# Minibinder mutations against urease accessory protein UreE

The target is urease accessory protein UreE from Mycobacteriales.

Target sequence: MEATTILGDATDPQYAHRQIDTVRIPWGDARKHRQVLTTLAGHELTVNLPRGTFLSEGAVIADDGTTIVVVTRPPEDAVVMDFADNVGVDAIRRALVFGYILGNQHAPLEVSAEQLRTPLMTSAHAAEQMLRDLHLNARVDAVALAAHGWTNTSADHHHTHGTSHPHGHGHGH

Starting minibinder: SKNEEAKKELREIVLEKARKYKEKKDKGEKVVSEELFMTQLKFLIKRKYNANGEGSPKITKEEEEEMLEEAKKIIQ

A model of the two together, with the target as the first chain:
């Protein structure tokens, strides 16, 4: 089975009666336009999309007339920082240093109205040690990294948010 | 209200599907993995929330997670 284009979104009415199979694509792999995956139902899927395509959660990438294959975001170990727990000038300074460190590591970063999330680039132990060293009120947790946050670019440096369809550069909000 | 009624209907559909899944699994019938089933429920909820305009239930992310967690307990 080969995915050569994004066909739509799993919530589109045309798919209302389709059976759903899924492929798990971590946030960091959402820009890999060529990859071989196994669906949760056990089918091999070759992704061969146009360069620069972003595989958003909910994207339909295959349809055999009975079953669609939908992209999902698996939970990943990540640093999670709740903004409500990090108030004041000192918290802002620590978050800034943390963001700078993440940027220097080219780490992906999701920022919502309530939280910062970043997948671990190191072991959980090393991440927890960094949080202690920075005195950052944050935790390691398993969370899905959605496409709708503010993000630091991955190694690809070319992504856009604001819709379920990947196109261009910039961030939606 | 119409929104609260719509949310109750959605919750009933989600839990009934979970009970039917559990029954088939306990009988030894072929079923999809628990992970795939829970993902199918997630998209069922998203279809109802996003697709139906003003008549669709408006649910919070917290309410969605509660429905899925309850369904997960049923299928265990």
């Amino acid at each position: 089975m080969e995915a050569t284009t994004i066909l739509g979104d799993a919530t589109d009415p045309q798919y209302a009666h389709r059976q759903i199979d899924t492929v798990r694509i971590p946030w960091g792999d959402a820009r890999k336009h060529r990859q071989v995956l196994t669906t949760l139902a056990g089918h091999e899927l070759t992704v061969n999309l146009p360069r620069g395509t972003f595989l958003s959660e909910g994207a339909v990438i295959a349809d055999d007339g009975t079953t669609i294959v939908v992209v999902t975001r698996p939970p990943e170990d990540a640093v999670v920082m709740d903004f409500a727990d990090n108030v004041g000038v000192d918290a802002i300074r620590r978050a800034l240093v943390f963001g700078y460190i993440l940027g220097n590591q080219h780490a992906p970063l999701e920022v919502s109205a309530e939280q910062l999330r970043t997948p671990l680039m190191t072991s959980a132990h090393a991440a927890e040690q960094m949080l202690r060293d920075l005195h950052l009120n944050a935790r390691v947790d398993a969370v899905a990294l959605a496409a709708h946050g503010w993000t630091n670019t991955s190694a690809d440096h070319h992504h856009t948010h604001g819709t379920s369809h990947p196109h261009g550069h910039g961030h939606g909000h | 209200s119409k929104n609260e009624e719509a949310k109750k209907e959605l919750r009933e559909i989600v839990l009934e599907k979970a009970r039917k899944y559990k029954e088939k699994k306990d009988k030894g019938e072929k079923v999809v993995s628990e992970e795939l089933f829970m993902t199918q429920l997630k998209f069922l909820i998203k279809r109802k929330y996003n697709a139906n305009g003003e008549g669709s239930p408006k649910i919070t992310k917290e309410e969605e997670e509660e429905m899925l967690e309850e369904a997960k307990k049923i299928i265990q």

All structures here are computed, and every effect on binding is an estimate that no experiment has tested.

## Round 1: L36V/Q40H

L36V/Q40H is predicted to impair binding severely, so the starting design remains the current lead. In its second helix, L36 rests against target D21, T22 and L40, while Q40 packs on target I20 and hydrogen-bonds to its backbone. The shorter valine and more rigid histidine may not reach these partners, but the variant has no reliable placement to confirm this.

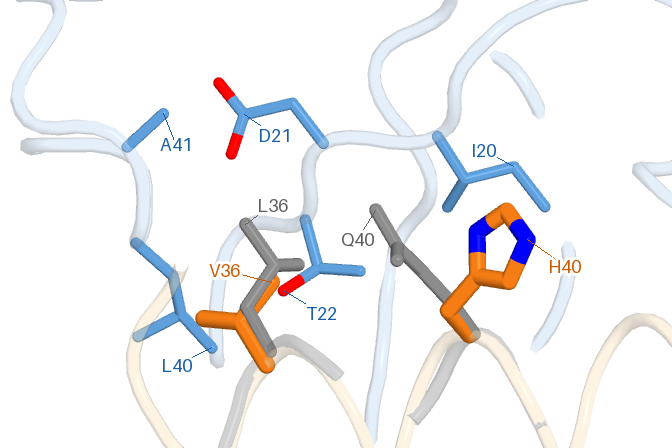
L36V/Q40H overlaid on the lead's pose near target I20, D21, T22 and L40, with old side chains gray, new ones orange and target residues blue. These views use one predicted model apiece and draw its polar contacts as dashes; only those that persist from model to model count as bonds in the text.

## Round 2: F43D

With F43D, predicted binding is greatly impaired. The binder's F43 covers a nonpolar patch formed by target A10, I20, G58 and V70. Aspartate offers a small, charged group that is costly to strip of water, which probably explains why no convincing complex emerges.

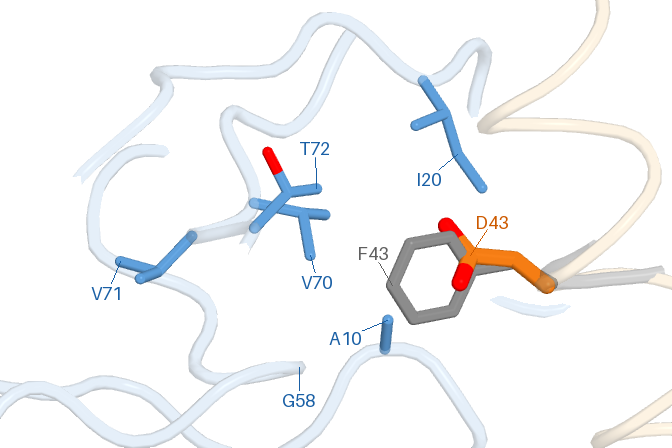
F43D overlaid on the lead's pose beside target A10, I20, G58 and V70.

## Round 3: A51N

A51N leaves predicted binding essentially unchanged and is not kept. Neither alanine nor asparagine at this second-helix position touches the target consistently, so the added amide has no evident partner.

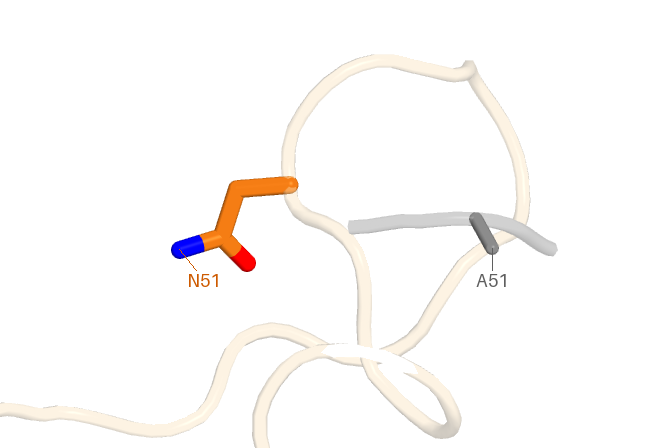
A51N, with the old binder overlaid on the new pose and no target residue close enough to draw.

## Round 4: L36H/Q40M

A large impairment of binding is predicted for L36H/Q40M, which finds no dependable pose. Histidine puts a polar ring where leucine meets target L40, and methionine cannot supply glutamine's side-chain hydrogen bond to the target I20 backbone. Either change could be responsible.

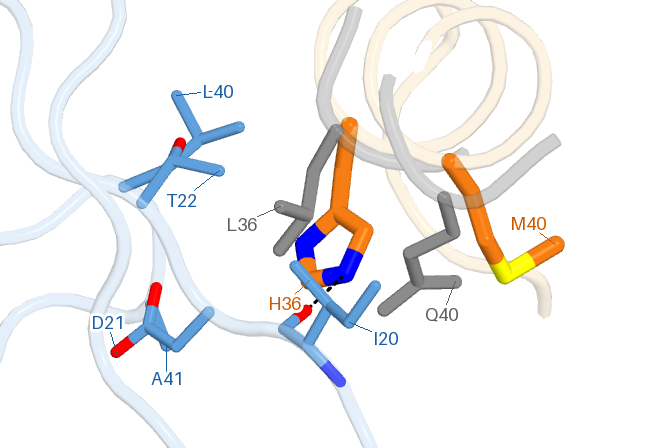
L36H/Q40M near target I20, D21, T22 and L40.

## Round 5: K46Q/A51L

The pair K46Q/A51L is predicted to impair binding. Binder residue 46 only grazes target T11, before and after. The new L51 reaches target P13, while binder E35 stops packing against target R24. An extra nonpolar contact is therefore no guarantee of progress, and the contacts do not reveal which mutation does the harm.

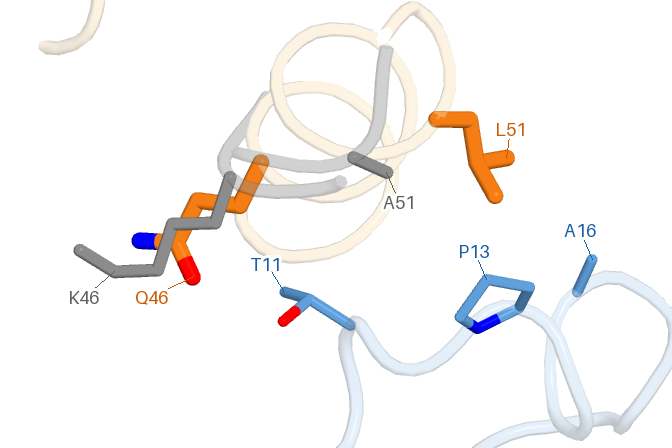
K46Q/A51L near target T11, P13 and A16.

## Round 6: L36K

L36K alone is predicted to impair binding sharply. Leucine's branched hydrocarbon fits against target D21, T22 and L40, whereas the lysine variant cannot be placed with confidence, despite the nearby acidic D21. The site appears to favor nonpolar shape over charge, which is compatible with the valine and histidine results.

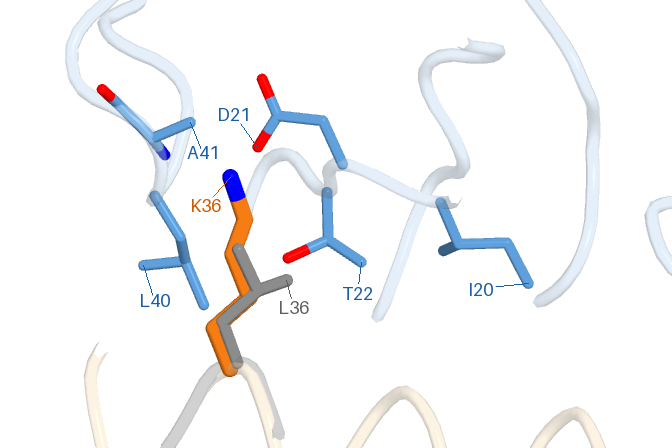
L36K overlaid on the lead's pose beside target D21, T22 and L40.

## Round 7: Q40N/F43Q

Predicted binding is badly impaired by Q40N/F43Q, and the pose becomes uncertain. Asparagine keeps the amide but is one carbon shorter, perhaps too short to reach the target I20 backbone. Glutamine at binder position 43 offers a polar group to the nonpolar patch around target V70. The two effects cannot be separated.

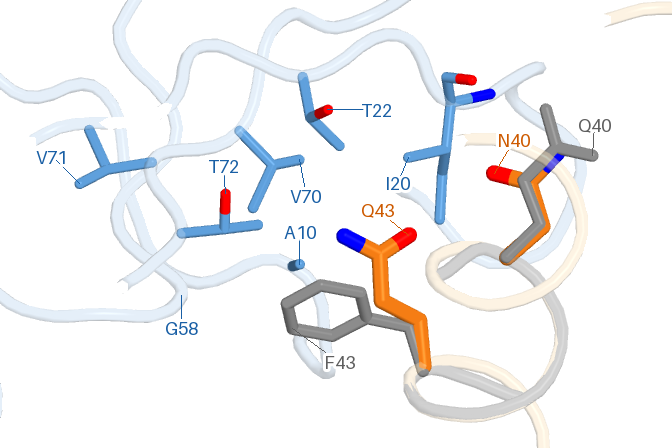
Q40N/F43Q overlaid on the lead's pose near target A10, I20, G58 and V70.

## Round 8: Q40R/F43Y

Q40R/F43Y makes little difference to predicted binding, and the lead stays. The binder's R40 preserves both the packing and the backbone hydrogen bond at target I20. Its Y43 still covers target A10, I20 and V70, exchanging G58 for T11. Elsewhere, binder L36 loses its packing on target T22, and binder R47 on target T11. The pair is probably tolerated because it retains a long hydrogen-bond donor and an aromatic ring.

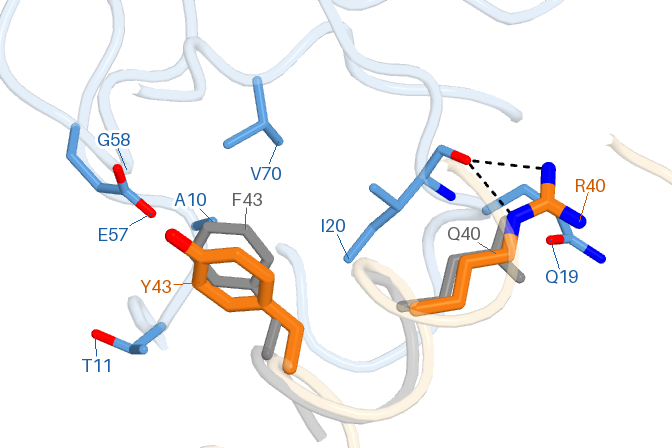
Q40R/F43Y near target A10, T11, I20, G58 and V70.

## Round 9: Q40F/N50H

Q40F/N50H is predicted to impair binding heavily, leaving no trustworthy pose. Phenylalanine adds bulk and cannot donate the hydrogen bond to the target I20 backbone. Because binder N50 has no lasting target contact, position 40 is the likelier cause, although the histidine may contribute.

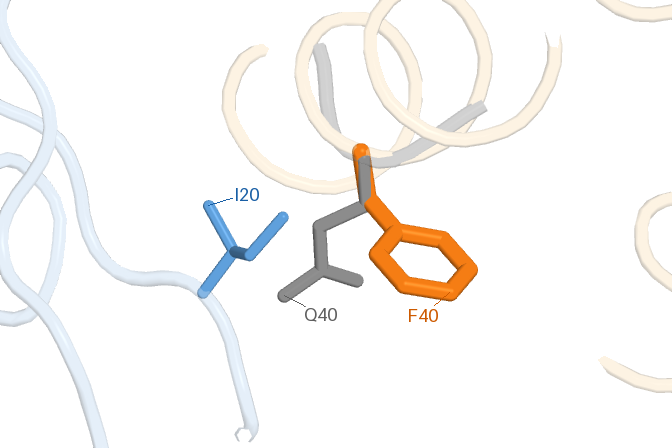
Q40F overlaid on the lead's pose beside target I20.

## Round 10: R47L/N50I

For R47L/N50I, the prediction is strongly impaired binding. The binder's R47 hydrogen-bonds to the backbones of target A10 and Y15 and lies against target T11 and A16. Leucine lacks its reach and its donor groups, a plausible reason that no clear pose forms. The isoleucine replaces a residue without regular contacts, but its own effect is unknown.

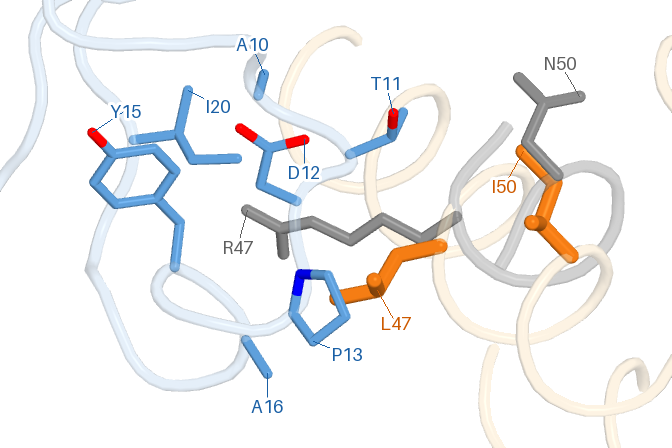
R47L/N50I near target A10, T11, Y15 and A16.

## Round 11: F43L

F43L is predicted to impair binding, though less than F43D. Leucine still contacts target A10 and I20 but gives up G58 and V70, and the salt bridge from binder K42 to target E57 disappears. Nonpolar character alone seems insufficient: covering this patch apparently takes the breadth of a ring.

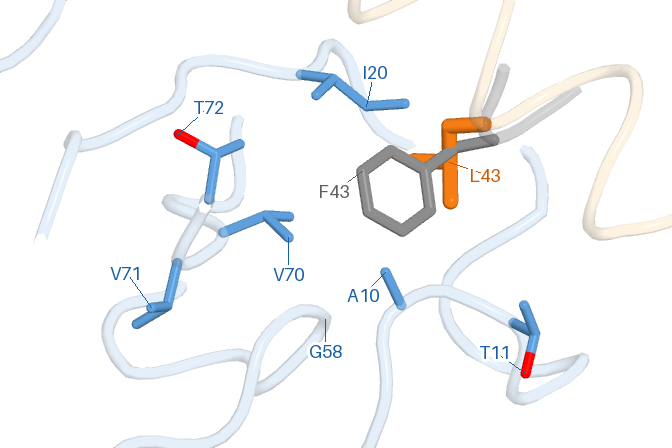
F43L beside target A10, I20, G58 and V70.

## Round 12: T39D

T39D is predicted to improve binding and becomes the current lead. Threonine, in the binder's second helix, only packs on target T22. Aspartate keeps that contact, hydrogen-bonds to T22, touches target T72 and forms a salt bridge with target R24. Binder E35 gives up its own bridge to R24 and its packing on target L40. The trade likely pays because one carboxylate now serves both a hydroxyl and a positive charge.

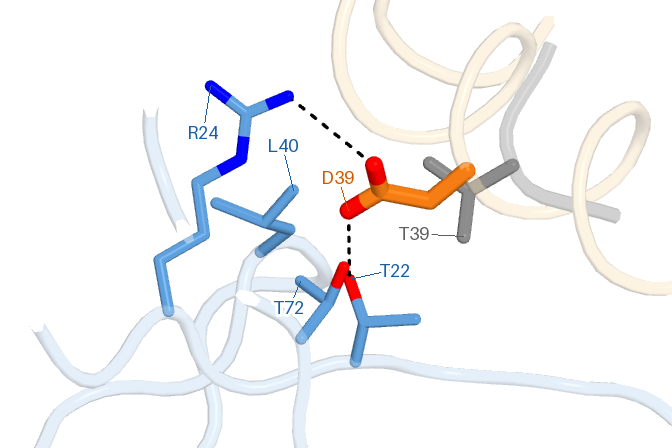
T39D near target T22, R24, L40 and T72.

## Round 13: K61L

Adding K61L to the new lead has no appreciable effect on predicted binding, and it is set aside. In the binder's third helix, K61 forms a salt bridge with target E110 but also sits near the positive target R117. Leucine makes no persistent contact, so the lost attraction and the relieved repulsion may roughly cancel.

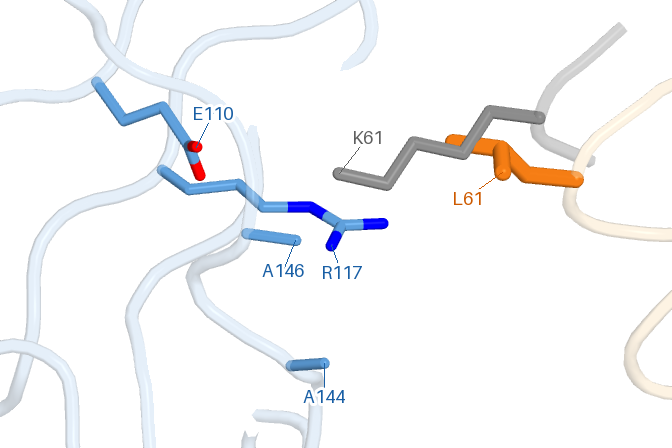
K61L near target E110 and R117.

## Round 14: K61Q/E62L

Binding is predicted to improve with K61Q/E62L, which joins T39D in the current lead. The binder's Q61 exchanges lysine's mixed charge interactions for a hydrogen bond to target S112. Its neighbor E62 lies near the like-charged target D82 and E114; leucine removes that charge and packs on target E114 and Q115.

Three further links appear: binder T60 hydrogen-bonds to target E114, binder K46 pairs with target E57, and binder E35 gains a backbone hydrogen bond with target R24. Reduced repulsion may let the helices settle more closely, but neither mutation can be credited alone.

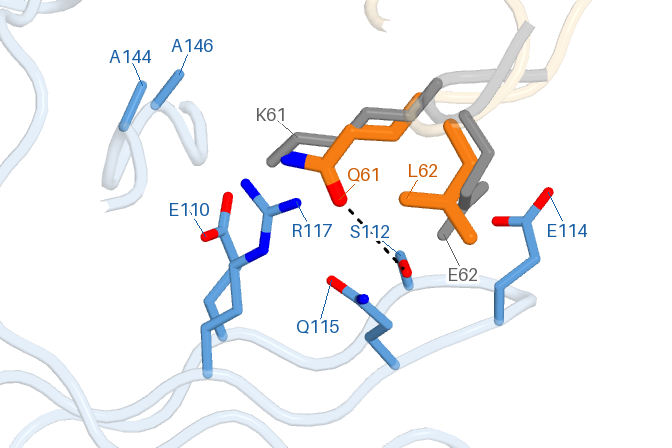
K61Q/E62L near target E110, S112, E114, Q115 and R117.

## Round 15: K46R/N52G

Predicted binding stays about level with K46R/N52G, so neither mutation is adopted. Arginine maintains lysine's salt bridge to target E57, suggesting that either positive side chain serves. Binder residue 52 has no stable target contact in either form, and binder E35 loses its backbone hydrogen bond with target R24.

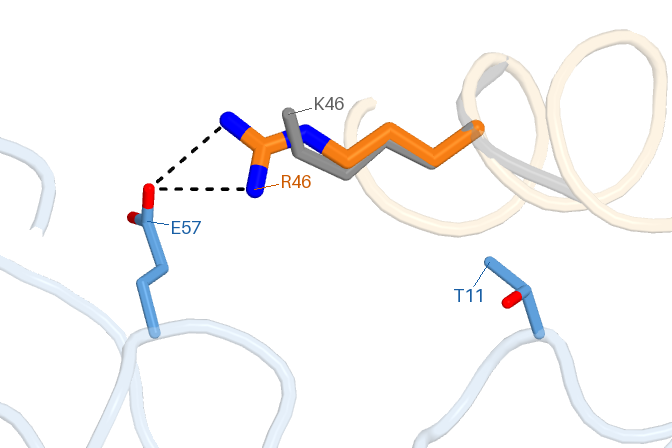
K46R near target T11 and E57.

## What UreE asks of a binder

The best design carries T39D/K61Q/E62L. Its modeled interface is confident, and it is predicted to bind far better than the starting design.

Final minibinder: SKNEEAKKELREIVLEKARKYKEKKDKGEKVVSEELFMDQLKFLIKRKYNANGEGSPKITQLEEEEMLEEAKKIIQ

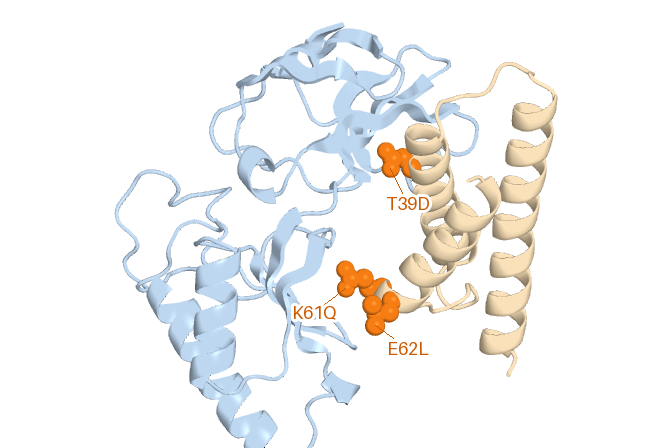
The final complex, with the target pale blue, the binder pale orange and the side chains changed from the start as orange spheres.

The predictions favor a second helix with leucine at 36 against target L40, aspartate at 39 facing target T22 and R24, and an aromatic ring at 43 over target A10 and V70. Position 40 seems to need a long donor, glutamine or possibly arginine, for the target I20 backbone. Positive residues at 42 and 46 complement target E57. Binder R47 appears worth retaining, although in the final model it only packs on target T11.

Around the third helix, the models prefer neutral Q61 and nonpolar L62 together, facing target S112, E114 and Q115. Binder T60 hydrogen-bonds to target E114, and binder E65 pairs with target R117.

The predictions argue against lysine at binder position 36, small or charged residues at 43 and, less certainly, removing the donors at 40 and 47 or placing like charges across the interface. Mutations at peripheral positions 50 to 52 show no predicted benefit in the variants tried.